How can an antibody grip a surface that mixes oily side chains with both signs of charge? This site on a DUF1541 domain-containing protein from Melissococcus plutonius sets aliphatic and aromatic groups among acids, bases and loop backbone. A binder has to cover the nonpolar parts while giving any polar group it buries a partner.

Target sequence: MGKLKVGDQVILKADHMPGMKGAKASIIAAKLSNVYQITYTPTNGDSQVTHHKWIIQEEIRKAPKENYLLPSGYEFTCLATHMPHMYLSKAIIENGRFDIAYQVVYEPVNGGGKLMQHKWFIDEEFDMPK

Starting antibody Fv: VH: EVQLQESGPSLVKPSQTLSLTCSVTGDSITSNYWSWIRKFPGNKLEYMGYIELDGSTFYHPSLKSRISITRDTSKNQHYLQLSSVTTEDTATYYCANLLRDYWGEGTLVTVSA VL: DIVLTQSPATLSVTPGDSVSLSCRASQSIDDSLHWYQQKSHESPRLLIKYADERVSGIPSRFSGSGSGTDFTLSINSVETEDFGMYFCQQALSRHRTFGGGTKLEIK

Computed backbone of the complex, before any changes:
Amino acid sequence: MGKLKVGDQVILKADHMPGMKGAKASIIAAKLSNVYQITYTPTNGDSQVTHHKWIIQEEIRKAPKENYLLPSGYEFTCLATHMPHMYLSKAIIENGRFDIAYQVVYEPVNGGGKLMQHKWFIDEEFDMPK
Amino acid sequence: EVQLQESGPSLVKPSQTLSLTCSVTGDSITSNYWSWIRKFPGNKLEYMGYIELDGSTFYHPSLKSRISITRDTSKNQHYLQLSSVTTEDTATYYCANLLRDYWGEGTLVTVSA
Amino acid sequence: DIVLTQSPATLSVTPGDSVSLSCRASQSIDDSLHWYQQKSHESPRLLIKYADERVSGIPSRFSGSGSGTDFTLSINSVETEDFGMYFCQQALSRHRTFGGGTKLEIK
């Protein structure tokens, strides 16, 4: 992936939401942090969600020192609001890395032009615009 | 293509401040984080610290009292300053981005009377 | 501090030999271990990230294994271009630490 900064145009490879894969997006925030894949239990009683990518250190309630990655299996209360019923859910770290996390605004494929925001992505989840 | 190049004096006297420049081409320095690493005689590598997207810095605790990493975004450069050097600071200094595996060519700095 | 101990310090081999380089961490670092190669007069180059993920463009003769405290870099059928220094690096903490290196040299 080439240079990525706030304002850049990218194509989303991820499919976290309807119409996301292949959508045109603009980067609206970038943050260096510990970035984690998690398992969480939605607060509404829905089935556990596994392999969710990505949340950042700042979204982990009462997290210990930021200088170290949290280990796999670490249990926490999730403060992220990225998905329905995620806020205050019980969650478990699957893996992590120190990386730049990006927030985007995107137009879902076949979404009628409505712009959506979503976080967090890493550069591996972007393609260059056509 | 992103390229990094270190520059600065190759010889510094003890007790002086070592000052190095990293020039970045091919990307904006506000789009990433940028580290300094040094390699001592005998092939020991030491991570020194970084400057990130918003200008915030992180320094290795062993260097915190002597190190400063700064930047000039209009020149697309970042800088290493290491104060009160001794002969033990003789090393090849690299600027780098460890997430993307970008490295400069390295510059040898000798601290000698 | 997380200390990485690499062994052997020097490994003398003939091209075509297969070798293994060891890195041991002073505490568990899960899979947060990277391997770098540095040839004479060159900058380091990342070979393997997160213990076993080969970086794009790195020849398949390089592979990594291990987790926790014990890690191995394997080179299957060493080529003349492979001689140089090999360093492991832990990425569990932001103040990364490197192992002391293994010199791979021609016998």
């Amino acid at each position: 992936m080439g240079k990525l900064k706030v304002g850049d145009q990218v194509i989303l490879k991820a499919d976290h939401m309807p119409g996301m894969k292949g959508a045109k997006a603009s980067i609206i925030a970038a943050k260096l942090s510990n970035v984690y894949q998690i398992t969480y239990t939605p607060t509404n009683g829905d089935s556990q969600v596994t392999h969710h990518k990505w949340i950042i250190q700042e979204e982990i309630r009462k997290a210990p020192k930021e200088n170290y990655l949290l280990p796999s299996g670490y249990e926490f209360t999730c403060l992220a609001t990225h998905m329905p019923h995620m806020y205050l859910s019980k969650a478990i770290i699957e893996n992590g890395r120190f990386d730049i996390a990006y927030q985007v605004v995107y137009e879902p494929v076949n979404g009628g032009g409505k712009l959506m925001q979503h976080k967090w992505f890493i550069d591996e989840e972007f393609d260059m615009p056509k | 293509e992103v390229q990094l190049q270190e520059s600065g004096p190759s010889l510094v006297k003890p007790s002086q401040t070592l000052s190095l420049t990293c020039s970045v081409t091919g990307d904006s320095i506000t789009s990433n984080y940028w580290s300094w690493i040094r390699k001592f005689p005998g092939n020991k590598l030491e991570y020194m610290g970084y400057i990130e997207l918003d200008g915030s810095t992180f320094y290795h605790p062993s260097l915190k009292s002597r190190i400063s990493i700064t930047r000039d975004t209009s020149k697309n450069q970042h800088y290493l300053q290491l104060s009160s050097v001794t002969t033990e600071d003789t090393a090849t200094y690299y600027c780098a981005n460890l997430l993307r595996d970008y490295w400069g060519e390295g510059t040898l700095v000798t601290v000698s009377a | 501090d997380i200390v990485l101990t690499q062994s052997p310090a020097t490994l003398s081999v003939t091209p075509g030999d297969s070798v293994s380089l060891s890195c041991r961490a002073s505490q568990s670092i899960d899979d947060s271990l990277h391997w770098y190669q540095q040839k004479s007069h060159e900058s380091p180059r990342l070979l393997i990230k997160y213990a076993d993920e080969r970086v794009s463009g790195i020849p398949s003769r390089f592979s990594g294994s291990g987790s926790g405290t014990d890690f191995t870099l394997s080179i299957n059928s060493v080529e003349t271009e492979d001689f140089g220094m090999y360093f492991c690096q832990q990425a569990l903490s932001r103040h990364r630490t490197f192992g002391g290196g293994t010199k791979l040299e021609i016998k």

All structures and outcomes here are computed, and none has been checked by experiment. Binder residues are marked HC (heavy chain) or LC (light chain), and unmarked residues belong to the target. Numbering is sequential along each chain. Each mutant is made from, and compared with, the reference: the best design so far.

LC Arg96, in CDR-L3, only grazes Phe98. Can lysine stand in for it, as in LC R96K?

Prediction: The mutant ranks far lower, with no reliable binding pose. The charge is conserved, and so faint a contact does not explain the loss. Arginine's flat guanidinium group may support the antibody's own loops in a way that lysine cannot.

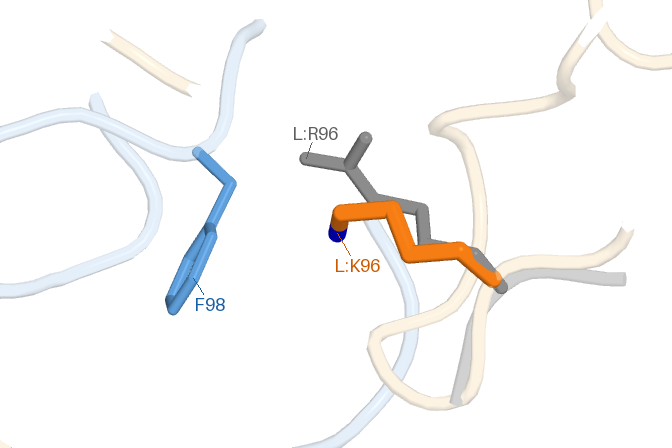
LC R96K beside Phe98, with the old side chain in gray, the new one in orange and the target's residues in blue. In every panel, a dashed line is a polar contact in that particular model; a bond that most other predictions lack is treated as absent in the text.

HC Ser31, in CDR-H1, lightly brushes Leu4, Lys5 and Ile100. What does the larger, nonpolar side chain of HC S31L do here?

Prediction: It comes out far behind in the prediction, and the complex cannot be placed with confidence. Although hydrophobic partners are nearby, leucine may be too bulky to fit against the target's N-terminal loop.

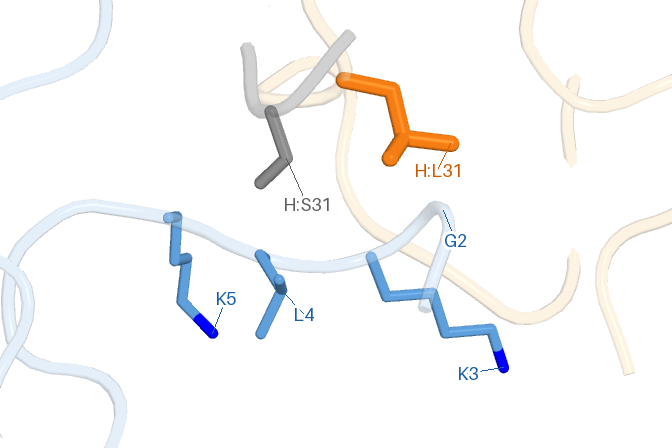
HC S31L near Gly2, Lys3, Leu4 and Lys5.

LC Tyr50, in CDR-L2, lies against Arg97. What happens when LC Y50D offers that arginine an acid in place of a ring?

Prediction: Predicted affinity decreases sharply, and no dependable pose emerges. A ring can lie along an arginine and engage its charge. Aspartate probably gives up that broad surface without being placed to form a salt bridge.

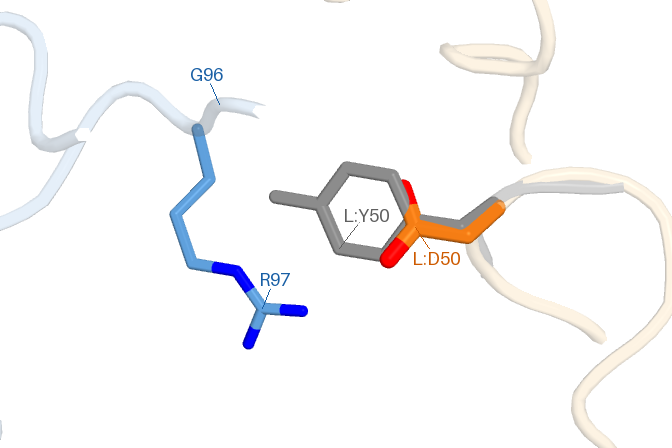
LC Y50D, laid onto the reference pose, with Gly96 and Arg97.

HC Tyr33, in CDR-H1, rests on Leu32 and Phe98. How does HC Y33L, which trades aromatic for aliphatic, compare?

Prediction: The mutant is superior by the score and becomes the reference. HC Leu33 keeps both partners, and HC Arg100 now packs against Asp123 as well as pairing with its charge. A compact side chain with no hydroxyl to bury may suit this nonpolar patch and let neighbouring loops settle closer.

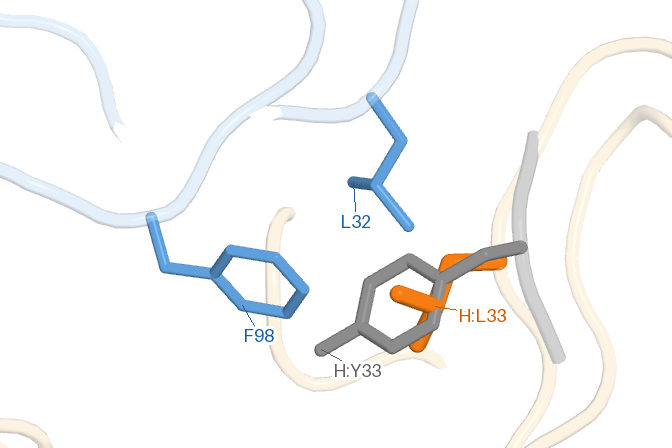
HC Y33L against Leu32 and Phe98.

HC Leu53, in CDR-H2, contacts Ala30 and Ile100. What follows from trimming it to a methyl group with HC L53A?

Prediction: This design ranks much lower and has no trustworthy pose. Alanine is nonpolar too, but probably too short to cover these strand residues.

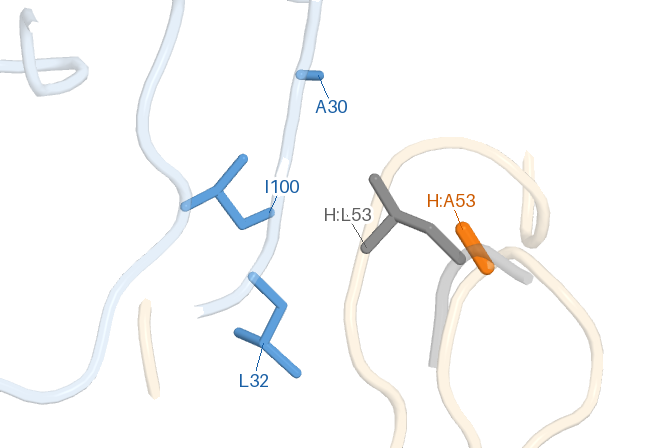
HC L53A, laid onto the reference pose, with Ala30, Leu32 and Ile100.

Proline has more hydrocarbon than alanine. How does HC L53P fare in place of the leucine that touches Ala30 and Ile100?

Prediction: It is far inferior by the score, again without a settled pose. Proline's ring folds back onto the backbone and may also distort the loop. Both substitutions suggest that this position needs leucine's reach.

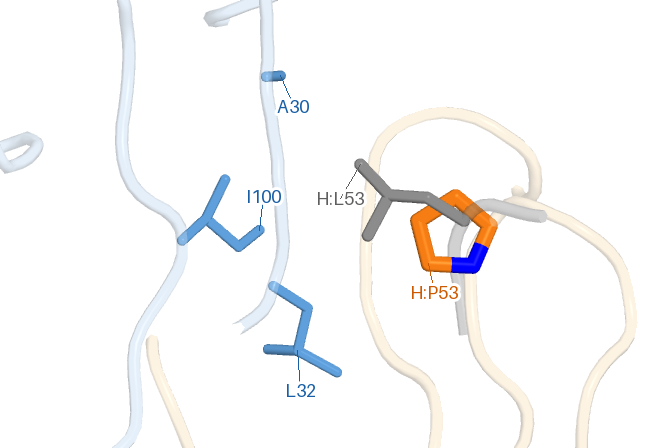
HC L53P, laid onto the reference pose, with Ala30, Leu32 and Ile100.

LC Arg94, in CDR-L3, packs against Glu66, Asn67 and Phe98. In the reference it also forms a salt bridge with Glu66, a hydrogen bond to that residue's backbone and a backbone-to-backbone bond with Asn67. What is the effect of LC R94T?

Prediction: Predicted affinity decreases greatly, and the pose becomes uncertain. Short, neutral threonine presumably cannot span the distance between the target's loop and Phe98.

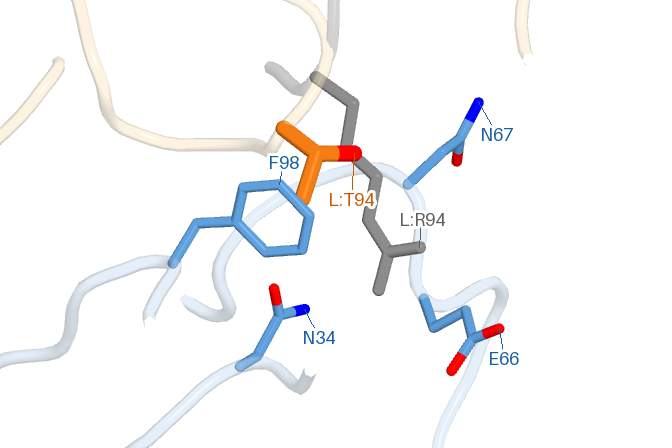
LC R94T, laid onto the reference pose, with Asn34, Glu66, Asn67 and Phe98.

LC Asp31, in CDR-L1, has no persistent contact with the target. Does removing its charge with LC D31N matter?

Prediction: The mutant comes out ahead in the prediction and is carried forward as the reference. LC Asn31 has no persistent contact either, so the contacts do not explain the gain. One possibility is that it eases repulsion with the neighbouring acid, LC Asp30.

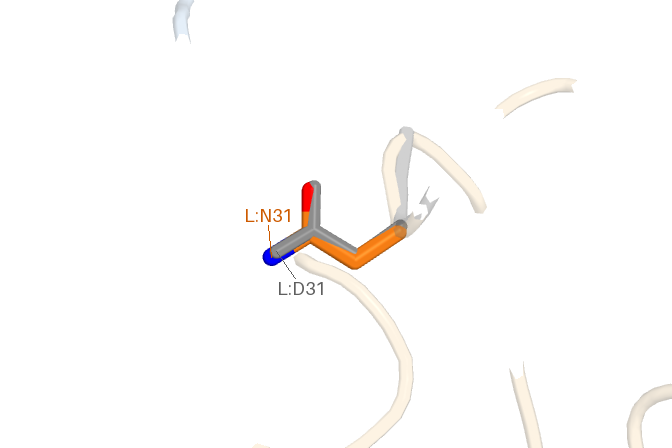
LC D31N, with no target residue close enough to be drawn.

HC Phe58, in CDR-H2, just reaches Asn67. What changes when HC F58T replaces its ring with a small polar group?

Prediction: The ranking is essentially unchanged, and the reference keeps phenylalanine. HC Thr58 makes no lasting contact, and HC Leu53 loses touch with Ala30. The ring appears to contribute little at this edge of the site.

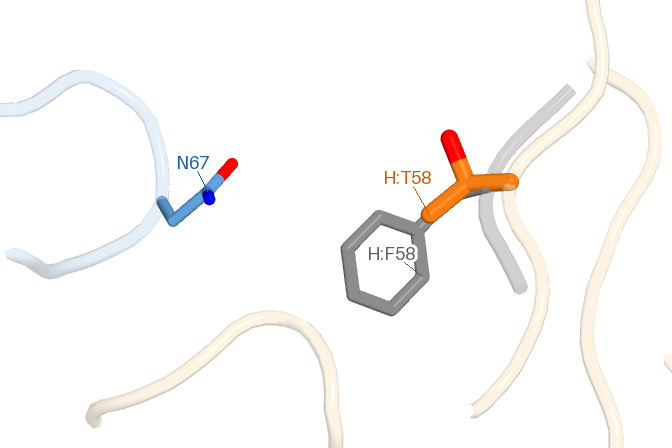
HC F58T near Asn67.

HC Arg100, in CDR-H3, forms salt bridges with Asp99 and Asp123 and packs against the latter. How does the long but uncharged side chain of HC R100M perform?

Prediction: It ranks far lower, and no convincing pose is found. Methionine keeps much of the length but cannot pair with carboxylates, which would probably be covered without a compensating charge.

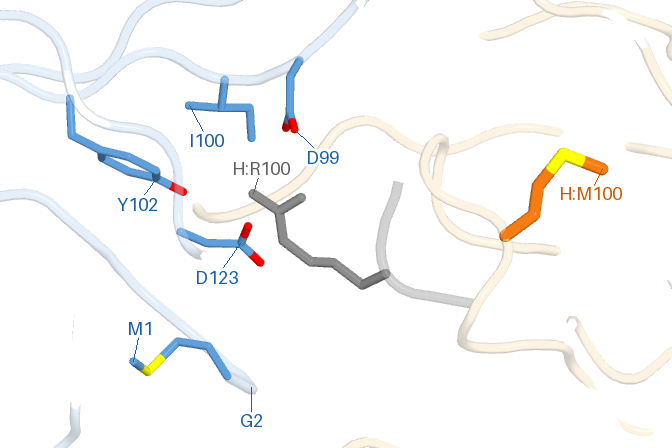
HC R100M, laid onto the reference pose, with Met1, Gly2, Asp99, Ile100, Tyr102 and Asp123.

What if HC R100G removes the side chain that bridges Asp99 and Asp123 altogether?

Prediction: The mutant falls far behind in the prediction. The antibody shifts, and HC Gly100 holds no steady contact. HC Leu98 and HC Leu99 move onto Phe98, but HC Asp27 leaves Lys3, HC Tyr50 leaves Phe98 and HC Glu52 leaves Leu32. LC Lys49 ends up near the like-charged Arg97. Taken with the methionine result, this suggests that the salt bridges anchor the whole pose.

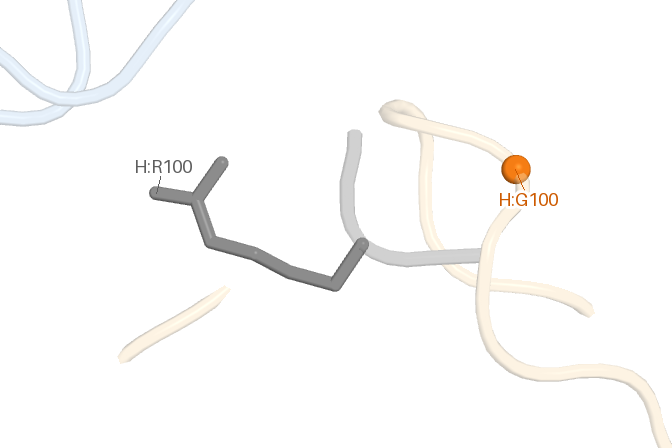
HC R100G, with the old binder laid onto the new pose and no target residue close enough to be drawn.

LC Leu92, in CDR-L3, packs against Tyr68 and Leu69 and shares a backbone-to-backbone hydrogen bond with Leu69. What does an aromatic ring do here, in LC L92Y?

Prediction: Predicted affinity increases, making this mutant the reference. LC Tyr92 preserves those contacts and adds a hydrogen bond to the backbone of Leu69. Its broad ring and polar tip plausibly suit a loop that presents both hydrophobic side chains and exposed backbone.

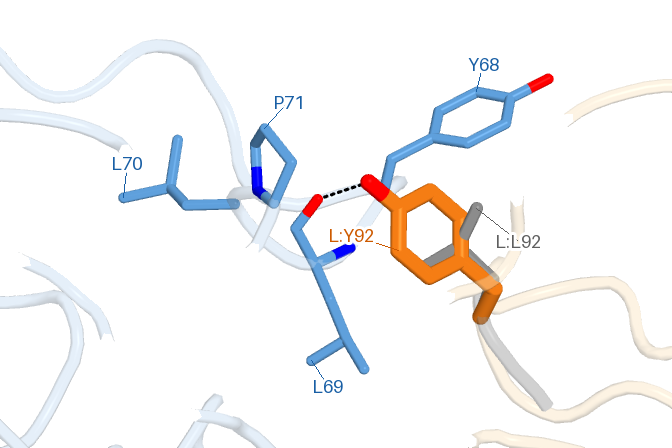
LC L92Y beside Tyr68, Leu69, Leu70 and Pro71.

In this reference, LC Arg94 packs against Asn67 and Phe98 and keeps its backbone bond to Asn67, but no longer engages Glu66. How does an amide compare, in LC R94N?

Prediction: The design is much inferior by the score. LC Asn94 retains the packing and backbone bond with Asn67 and even adds a hydrogen bond to it, but misses Phe98. The extra polar contact apparently cannot replace arginine's reach or charge.

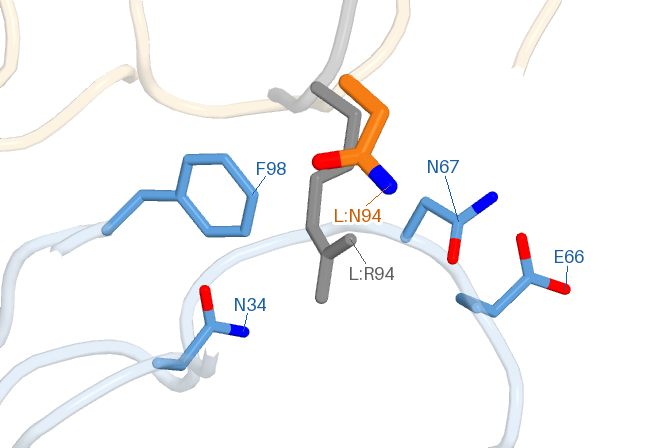
LC R94N with Asn34, Glu66, Asn67 and Phe98.

LC R94D reverses the charge of the same arginine, which lies against Asn67 and Phe98. Where does this mutant rank?

Prediction: It ranks far below the reference. LC Asp94 packs against and hydrogen-bonds to Asn67, but loses the backbone-to-backbone bond and the Phe98 contact. HC Leu99 gains Phe98 and LC Tyr50 bonds to that residue's backbone, while LC Lys49 nears Arg97. Contacts from HC Arg100 to Tyr102, LC Ile2 to Tyr68 and LC Asp30 to the Ser72 backbone disappear. A short side chain again seems inadequate, and an acid near Glu66 may add repulsion.

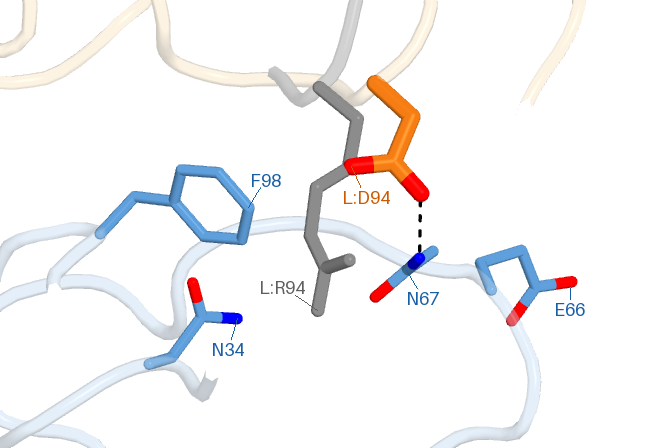
LC R94D with Asn34, Glu66, Asn67 and Phe98.

Tyrosine is large and, like arginine, has a flat face. What happens to the packing on Asn67 and Phe98 with LC R94Y?

Prediction: The mutant comes out behind in the prediction by a large margin. LC Tyr94 keeps the Asn67 contacts but fails to engage Phe98. HC Tyr50 loses Leu32 and Phe98, and LC Lys49 again approaches Arg97. Size alone seems insufficient, since no replacement tried here combines arginine's flexible length with its positive charge.

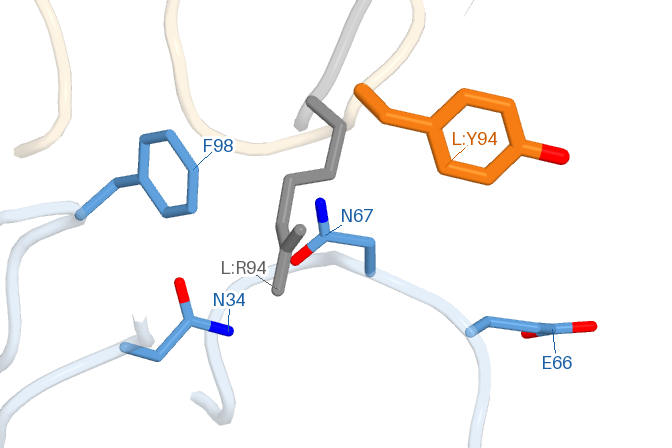
LC R94Y with Asn34, Glu66, Asn67 and Phe98.

LC Tyr92 packs against Tyr68 and Leu69 and hydrogen-bonds to the Leu69 backbone. Can another long hydrogen-bond donor do the same job, as in LC Y92K?

Prediction: Predicted affinity decreases steeply. LC Lys92 keeps the packing and hydrogen bonds with Leu69 but loses Tyr68. LC Ile2 also leaves Tyr68, HC Arg100 loses its bond to Tyr102 and LC Asp30 its bond to the Ser72 backbone, although HC Leu99 gains Phe98. Leucine and tyrosine both cover Tyr68, so that packing probably matters more than the added hydrogen bond.

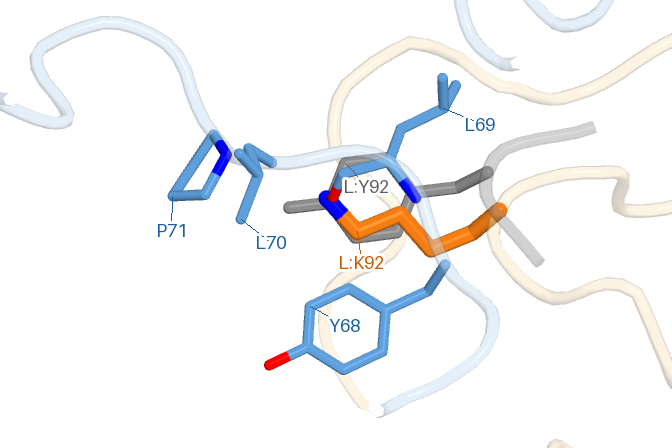
LC Y92K beside Tyr68, Leu69, Leu70 and Pro71.

The best design overall carries HC Y33L, LC D31N and LC L92Y. It ranks far higher than the starting antibody, and its interface is predicted with confidence.

Final antibody Fv: VH: EVQLQESGPSLVKPSQTLSLTCSVTGDSITSNLWSWIRKFPGNKLEYMGYIELDGSTFYHPSLKSRISITRDTSKNQHYLQLSSVTTEDTATYYCANLLRDYWGEGTLVTVSA VL: DIVLTQSPATLSVTPGDSVSLSCRASQSIDNSLHWYQQKSHESPRLLIKYADERVSGIPSRFSGSGSGTDFTLSINSVETEDFGMYFCQQAYSRHRTFGGGTKLEIK

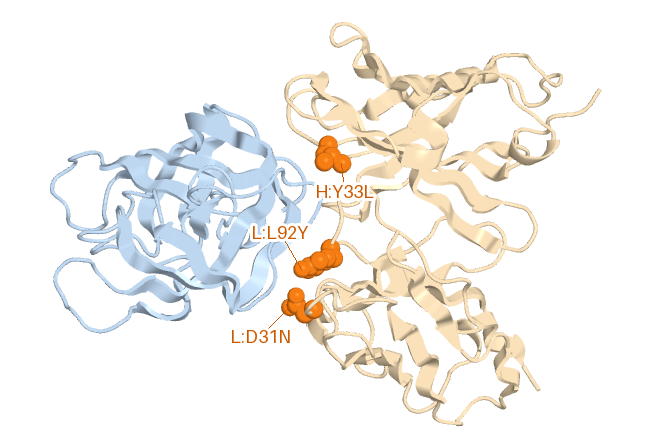
The final complex, with the target in pale blue, the binder in pale orange and the side chains that differ from the start as orange spheres.

What, then, does this target want from a binder? The predictions favor nonpolar cover on its strands: leucine at HC 33 over Leu32 and Phe98, and leucine at HC 53 reaching Ala30 and Ile100. They favor arginine at HC 100 to pair with Asp99 and Asp123, and tyrosine at LC 50 against Arg97. Along the target's loop, they favor arginine at LC 94 spanning Asn67 and Phe98, and tyrosine at LC 92 covering Tyr68 and Leu69, with backbone hydrogen bonds at both positions.

Away from these main contacts, the predictions prefer asparagine to aspartate at LC 31, retain arginine at LC 96 and tolerate threonine at HC 58. They argue against leucine's bulk at HC 31, shortening HC Leu53, neutralizing HC Arg100, and trading the packing at LC 50, LC 92 or LC 94 for a new charge or hydrogen bond.